# Fitting a nanobody to a bacterial ribonuclease

A tryptophan, with its broad indole ring, sits on a strand in the site considered here. The target is a ribonuclease from Actinomycetota, possibly one domain of the full protein, and the site also includes helices and histidine-bearing loops. The binder is a nanobody of 123 residues. Every structure and outcome below is a prediction model's presumably sensible estimate, and nothing was measured.

Target sequence: MSAVAPTLALERRLLRECEIVISLDEVGRGALAGPVAVGAAVMDAAGARRRVPEGLRDSKLVTEKRRPDVAARATAWVQASSVGWASAAEVDQVGIMRALGLAASRAVQSVLDQGVAADGALVLLDGNHDYLSAVHPTPLTVRPVIKADRDCASVSAASVIAKVARDTYMAELHDGHPAYQWNRNKGYASLEHRDAIRVLGLSPHHRASWAIADAPTLF

Starting nanobody: QVQLVETGGGLVQAGGSLRLSCVASGGTISNFYVGWFRQAPGKERDFVAGIDTSGRYTYYQDSVKGRFTISRDNAKNTVYLQMNSLKPEDTAVYYCKALQEPGATFPGIYSVWGRGTLVTVSS

The two are predicted to dock like this:
């Protein structure tokens, strides 16, 4: 058992210096097909005193069957949540880092549109790169933190919310493109996915600018 | 909210043709991916053909490729399935499904199914 349960230790420390924390995590960055998504979860000081929901952990460690229930509990636990999206076509047009920025900016704007105040907000972003600030139209204080989806409960909430949303969308896309088996692989590489690309070619939902067509050596 | 109604089903002899229409109301489907599906008696619902938002990309199950053509007319809020060289195994209830394209105006996952139209192909 390698899982360390996430805590609110960092969020509580940050909330001594800000009014709210907007926690972000991405899903779908490495997929061959489908959109990228960024989950947003909002935490304030009162919320940070509440118990972390049972079962909340890194979304990829939560079983597929259990993820929707964990995501529902995470949604009820945080002050606000959202998912922002950028399509595979947007990834091709602007590149993966800018597409993540678009998705993140859309997620942030959605929570702000729900009435969350931007003044006094700090964005806690999983990873080592601030892909949000260059895209979002107004200044934000952004704190990238490596492995925040594992260590920080509010980021874990954003992670599972985004994962369930994106997985559900990929299952919807699968209905119209069953040969690629996106209901199982979620748009990521697998033997079956690569075989379907070889036989059928790329769909409109593939990231065509990636070296997928050249890429038997990449997989 | 978008509603879909299929028309154009009926009884046809093997080798014949039918054109199905999926007409949307209550909103535009121009930013939706649309697919046709069918359910034969005692079988699960199965994908037939799909079309992207622009109409430029189409996709077909192998069993219908070359015989069926999907198209769309976004100005009429309608998607079509032209079915040629019909076979008894094409007998099914045909449904259309629309799935909203993700982007800046995509508030969440939104899809809708039509009510279905029966196609019967006699031998």
């Amino acid at each position: 058992m390698s899982a360390v349960a996430p805590t609110l230790a960092l969020e509580r420390r940050l909330l001594r210096e800000c009014e709210i924390v907007i926690s972000l995590d991405e899903v779908g960055r490495g997929a061959l097909a489908g959109p990228v998504a960024v989950g947003a979860a909002v935490m304030d000081a009162a919320g940070a005193r509440r118990r972390v929901p049972e079962g909340l952990r890194d979304s990829k460690l939560v079983t597929e069957k259990r993820r929707p229930d964990v995501a529902a509990r995470a949604t009820a636990w945080v002050q606000a949540s959202s998912v922002g999206w950028a399509s595979a076509a947007e990834v091709d047009q602007v590149g993966i880092m800018r597409a993540l920025g678009l998705a993140a900016s859309r997620a942030v704007q959605s929570v702000l549109d729900q009435g969350v105040a931007a003044d006094g907000a700090l964005v806690l972003l999983d990873g080592n790169h601030d892909y949000l600030s260059a895209v979002h139209p107004t200044p934000l204080t952004v704190r990238p933190v490596i492995k925040a989806d594992r260590d920080c409960a509010s980021v874990s909430a954003a992670s599972v919310i985004a994962k369930v949303a994106r997985d559900t969308y990929m299952a919807e896309l699968h209905d119209g493109h069953p040969a690629y088996q996106w209901n199982r692989n979620k748009g990521y590489a697998s033997l079956e996915h690569r075989d379907a690309i070889r036989v059928l070619g790329l769909s409109p939902h593939h990231r065509a600018s990636w070296a997928i067509a050249d890429a038997p050596t990449l997989f | 909210q978008v509603q879909l109604v299929e028309t154009g089903g009926g009884l046809v002899q093997a080798g014949g043709s039918l054109r199905l229409s999926c007409v949307a109301s209550g909103g535009t489907i121009s930013n939706f991916y649309v697919g046709w599906f069918r359910q034969a008696p005692g079988k699960e619902r199965d994908f037939v053909a799909g079309i992207d938002t622009s109409g430029r990309y189409t996709y077909y199950q192998d069993s219908v490729k070359g015989r069926f053509t999907i198209s769309r007319d976004n100005a009429k809020n309608t998607v079509y399935l032209q079915m040629n060289s019909l076979k008894p195994e094409d007998t099914a209830v045909y449904y259309c499904k629309a799935l909203q394209e993700p982007g800046a105006t995509f508030p969440g996952i939104y899809s809708v199914w039509g009510r279905g139209t029966l196609v019967t192909v006699s031998s």

Residues are numbered sequentially along each chain, without an antibody numbering scheme. Every replacement was made in the binder, and each mutant was built from and compared with the current lead, initially the starting nanobody.

## The aromatic patch at Trp85 and Tyr169

The first mutant combined Tyr59Glu in CDR2 with Pro102Ile in CDR3. Tyr59 had rested against the target's His177, and Pro102 against its Pro35, Trp85 and Tyr169. The pair was predicted to be strongly deleterious and was dropped. The model could not place this mutant reliably, leaving no contacts to show which replacement mattered.

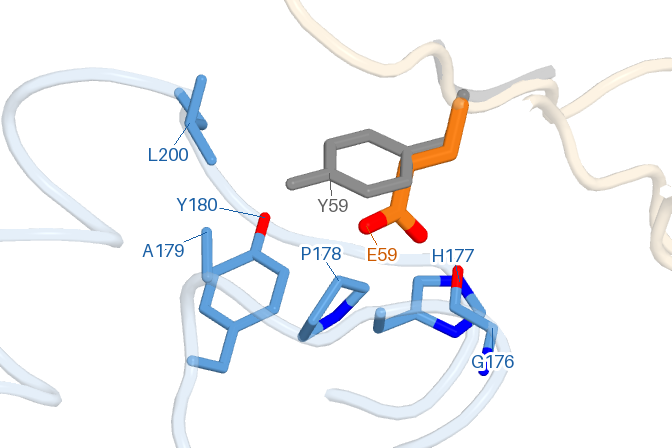
Tyr59Glu laid onto the earlier pose near the target's His177 and Pro178, with the old side chain gray, the new one orange and target residues blue. These views use one predicted model apiece and draw its polar contacts as dashes; some don't hold up in repeat predictions, and the text doesn't count them.

Phe106Val and Ile109Phe moved an aromatic ring along CDR3. Phe106 had packed on the target's Trp85 and Tyr169, and Ile109 on Thr168 and Tyr169. This mutant came out ahead in the prediction and became the current lead. Val106 made no lasting contact, while Phe109 reached all three target residues. The ring may have covered the patch better from there, offsetting the loss of Gln100's backbone hydrogen bond to Tyr169 and Pro102's contact with Pro35.

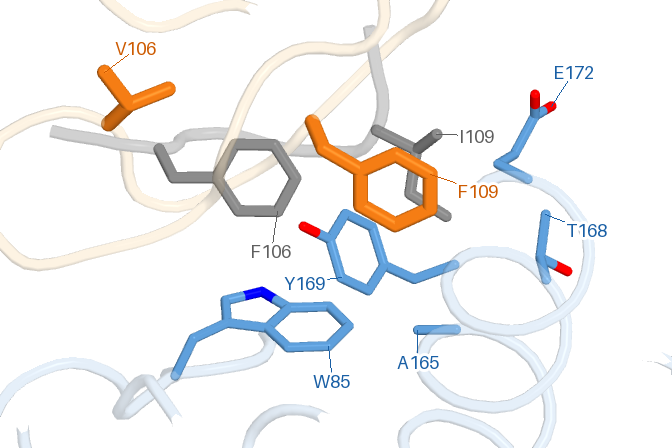
Ile109Phe and Phe106Val beside the target's Trp85, Thr168 and Tyr169.

Leu99Val and Gln100Thr introduced two β-branched residues into CDR3. Leu99 had lain against the target's helical Tyr169, Glu172 and Leu173, whereas Gln100 only grazed Tyr169. By the model, the mutant was far less likely to bind, and it was set aside. No dependable pose emerged. Valine may have been too short to reach the helix, or adjacent branched residues may have strained the loop.

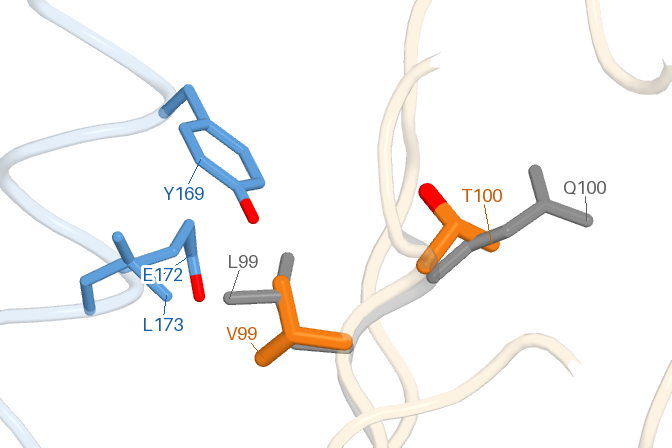
Leu99Val and Gln100Thr near the target's Tyr169, Glu172 and Leu173.

## The histidines and the acidic helix

Tyr33Glu in CDR1 was paired with Pro102Ile. Tyr33 had packed on the target's Leu173 and His205, and Pro102 on Trp85 and Tyr169. The mutant was predicted to bind better and took over as the current lead. Glu33 hydrogen-bonded to His177 and His205, plausibly because a carboxylate is a good acceptor for imidazole NH groups. Ile102 kept proline's partners, showing that it was tolerated in this background.

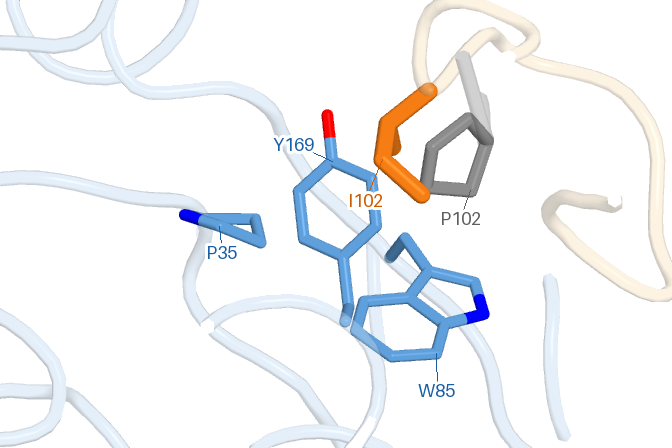
Pro102Ile with the target's Pro35, Trp85 and Tyr169.

Next came Lys97Leu and Ile102Leu, both in CDR3. Lys97 had formed salt bridges with the target's Glu172 and Asp175, while Ile102 leaned on Trp85 and Tyr169. The mutant underperformed badly in silico and was discarded. Its pose was too uncertain to read, but leaving two carboxylates without their positive partner seems a likelier cause than exchanging one aliphatic isomer for another.

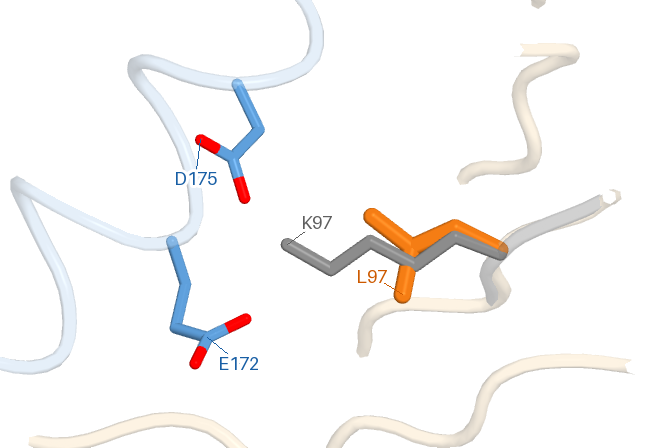
Lys97Leu laid onto the earlier pose beside the target's Glu172 and Asp175.

Another mutant carried Thr28Ser in CDR1, Tyr59Glu and the reversion Phe109Ile. Thr28 had no stable partner, Tyr59 touched the target's His177 and Pro204, and Phe109 covered Trp85, Thr168 and Tyr169. Together they were predicted to be beneficial, and all three were carried forward.

The pose shifted. Ser28 remained free, Glu59 hydrogen-bonded to His177, and Ile109 settled on Tyr169, Glu172 and Leu173. The binder's Tyr57 reached Ser203, and its Glu101 packed on and hydrogen-bonded to Tyr169. Leu99 and Ile102 lost Tyr169, and Ile102 also left Trp85. The added polar contacts may explain the gain. Tyr59Glu had also appeared in the first mutant, so its effect probably depended on the surrounding sequence.

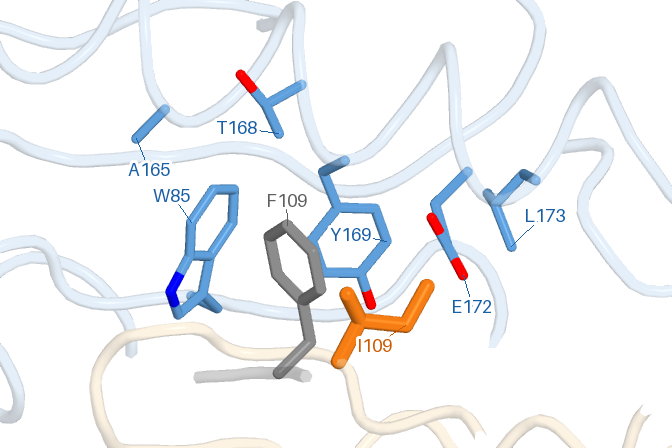
Phe109Ile among the target's Trp85, Tyr169, Glu172 and Leu173.

## CDR3 along the Trp85 strand

Ile102Pro and Gly103Ser altered a residue that now had no steady partner and a glycine that only brushed the target's Trp85. The combination was predicted to be roughly neutral, so the current lead stayed. Pro102 packed on Trp85 and Tyr169, Ser103 found no partner, and the binder's Pro107 gained a backbone hydrogen bond to Trp85. Glu101, however, lost its hydrogen bonds to Tyr169 and His205. Gains and losses apparently cancelled.

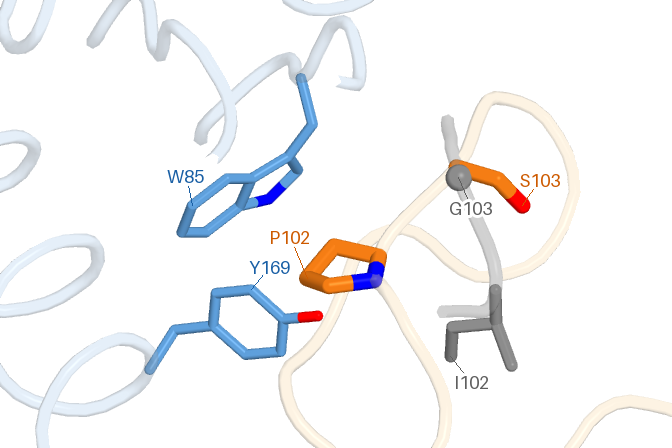
Ile102Pro and Gly103Ser near the target's Trp85 and Tyr169.

Pro107Arg and Gly108Glu put charges at two positions that had scarcely touched the target's Trp85 and Tyr169. This mutant came out behind in the prediction and was not kept. Arg107 packed on both rings and hydrogen-bonded to Tyr169, which Glu108 merely grazed. Meanwhile Lys97 lost its salt bridge to Glu172, and Leu99 left Glu172 and Leu173. Those losses on the helix may have outweighed the new contacts.

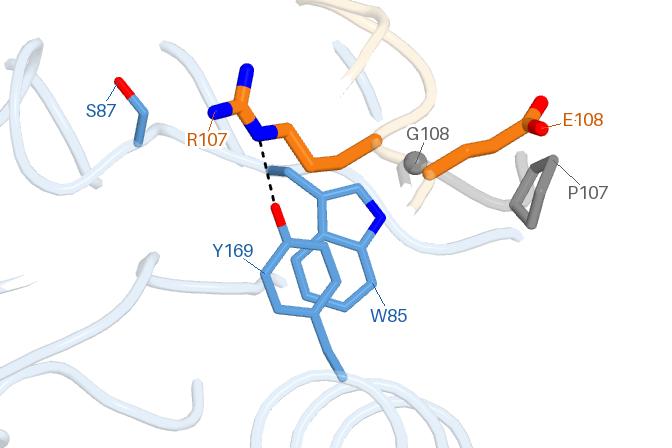
Pro107Arg and Gly108Glu near the target's Trp85, Ser87 and Tyr169, with the old binder laid onto the new pose.

Val106Ala and Pro107Asn changed a valine that now rested on the target's Val83 and the proline that skimmed Trp85 and Tyr169. The mutant outperformed the current lead in silico and replaced it. Ala106 made a backbone hydrogen bond to Trp85, while Asn107 stayed as peripheral as proline. A smaller side chain and a less constrained backbone may have let the loop lie closer to the strand.

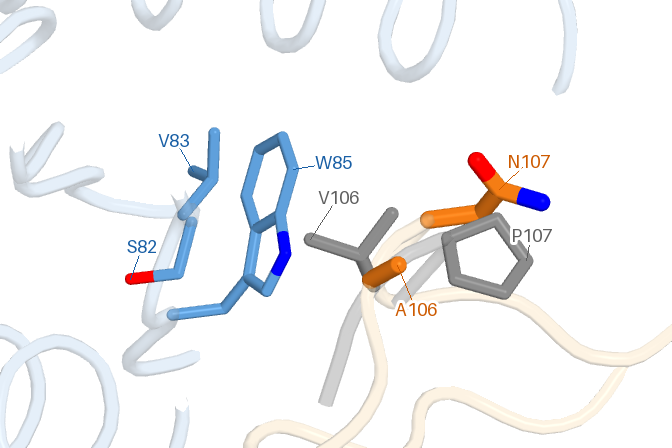
Val106Ala and Pro107Asn beside the target's Ser82, Val83 and Trp85.

Glu33Tyr, Ala106Thr and Asn107Pro were then tried together. Glu33 had hydrogen-bonded to the target's His177 and His205, Ala106's backbone had bonded to Trp85, and Asn107 had made only glancing contacts. The model predicted much worse binding, and the current lead was retained. No credible pose was found. Both the histidine contacts and the strand contact may have suffered, although Tyr33 and Pro107 had been compatible with earlier leads.

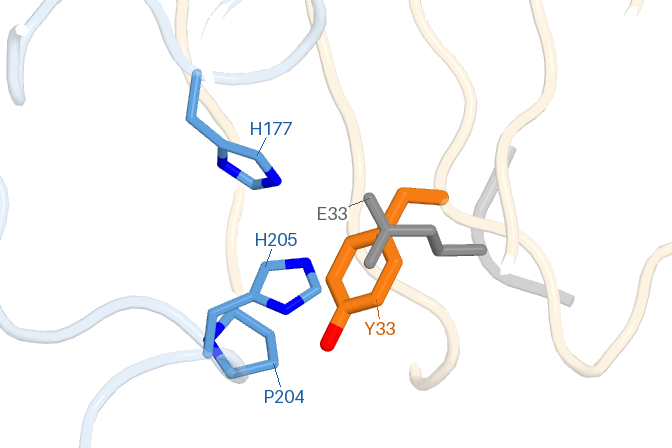
Glu33Tyr near the target's His177, Pro204 and His205.

Gly103Ile and Gly108Ser gave side chains to two glycines. Gly103 had shared a main-chain hydrogen bond with the target's Trp85, and Gly108 lay just within reach of Trp85 and Tyr169. The replacements were predicted to be deleterious and were left out. Both new residues packed on those rings, and Ile103 also touched Ala86 and Ser87. Yet the binder's Thr105 and Ala106 lost their backbone bonds to Trp85, and Glu33 stopped packing on His205. Isoleucine, bulkier than the serine tolerated earlier, may have pushed the loop away.

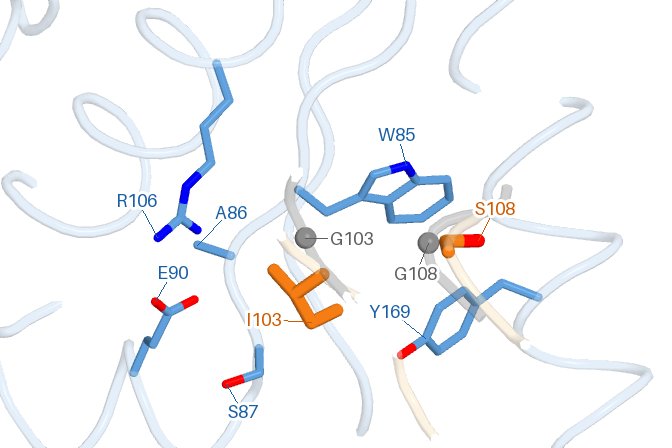
Gly103Ile and Gly108Ser with the target's Trp85, Ala86, Ser87 and Tyr169.

## Around Glu172

Asn107Phe was combined with Ser111Gly in CDR3. Asn107 had hardly touched the target's Trp85 and Tyr169, whereas Ser111 hydrogen-bonded to Glu172. This mutant was less likely to bind, by the model, and was passed over. Phe107 only brushed Val83 and Ala165, and Gly111 bonded to Glu172 through its backbone. The binder's Glu33 and Glu101 both lost contacts with His205. The new ring probably buried too little surface to compensate.

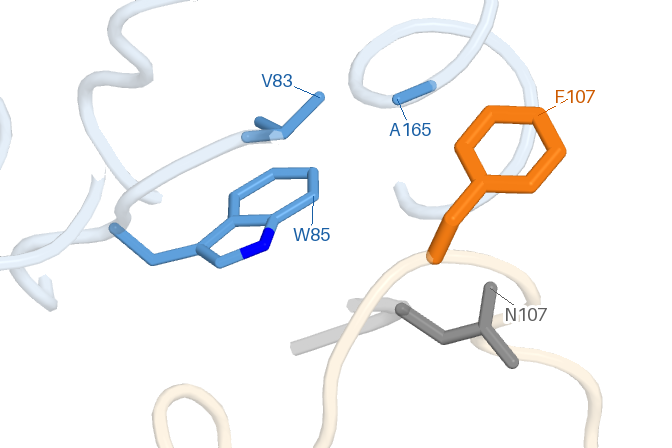
Asn107Phe near the target's Val83, Trp85 and Ala165.

Ile109Trp and Ser111Asn enlarged two residues facing the helix. Ile109 had packed on the target's Tyr169, Glu172 and Leu173, and Ser111 had bonded to Glu172. The mutant came out far behind in the prediction, leaving the current lead in place. Asn111 kept the bond, while Trp109 spread over Trp85, Thr168, Tyr169 and Glu172 but missed Leu173. Ile102 regained the aromatic patch, and Glu101 lost its hydrogen bonds to Tyr169 and His205. The indole may have displaced the loop, though these contacts do not fully explain so large a drop.

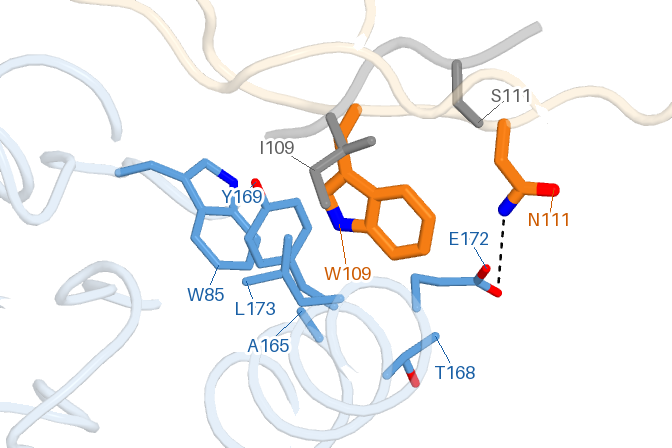
Ile109Trp and Ser111Asn beside the target's Trp85, Tyr169, Glu172 and Leu173.

Asp52Glu in CDR2 accompanied Lys97Tyr and Gly108Pro. Asp52 had touched the target's Pro204, Lys97 had bridged Glu172 and Asp175, and Gly108 had grazed Trp85 and Tyr169. The trio was predicted to bind far worse and was rejected. The model settled on no reliable pose. As with leucine at position 97, the missing charge was a plausible cause, but the other replacements could have contributed.

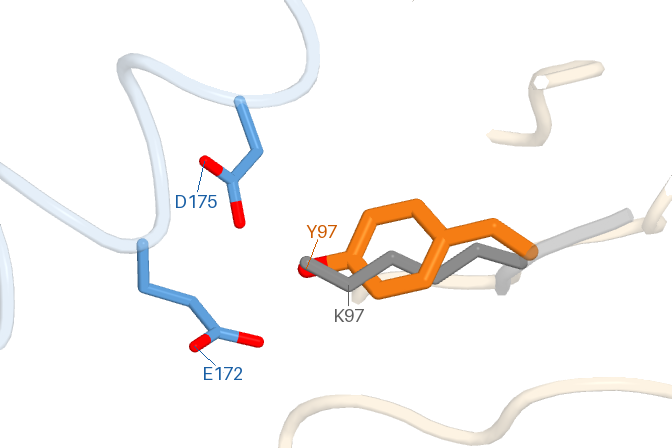
Lys97Tyr laid onto the earlier pose beside the target's Glu172 and Asp175.

## The interface as a whole

The best design was the lead that had acquired Val106Ala and Pro107Asn. It differed from the start by Thr28Ser, Tyr33Glu, Tyr59Glu, Pro102Ile, Phe106Ala and Pro107Asn, and was predicted to bind far better, with a confidently modelled interface.

Final nanobody: QVQLVETGGGLVQAGGSLRLSCVASGGSISNFEVGWFRQAPGKERDFVAGIDTSGRYTEYQDSVKGRFTISRDNAKNTVYLQMNSLKPEDTAVYYCKALQEIGATANGIYSVWGRGTLVTVSS

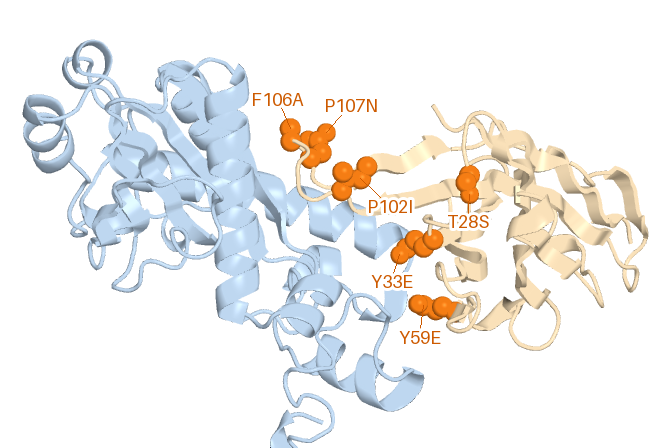
The final complex, with the target pale blue, the binder pale orange and the side chains that differ from the start as orange spheres.

Since replacements always came in groups, preferences at single positions remain inferences. The predictions favored a positive charge at binder position 97, facing the target's Glu172 and Asp175, with Ser111 also bonding to Glu172. They favored glutamates at 33, 59 and 101 as partners for the target's His177, His205 and Tyr169, and medium-sized aliphatic residues, Leu99 and Ile109, against the helix at Leu173. Small residues at 103 and 106 suited the backbone contacts with Trp85. The binder's Phe37, Phe47 and Tyr57, never varied, packed around the target's Asp175, Pro178 and Pro204, respectively.

The predictions argued against removing the charge of Lys97, shortening Leu99, or adding bulk at 103, 107 and, in the final pose, 109. Extra packing on Trp85 and Tyr169 was generally not favored when it cost salt bridges or hydrogen bonds elsewhere.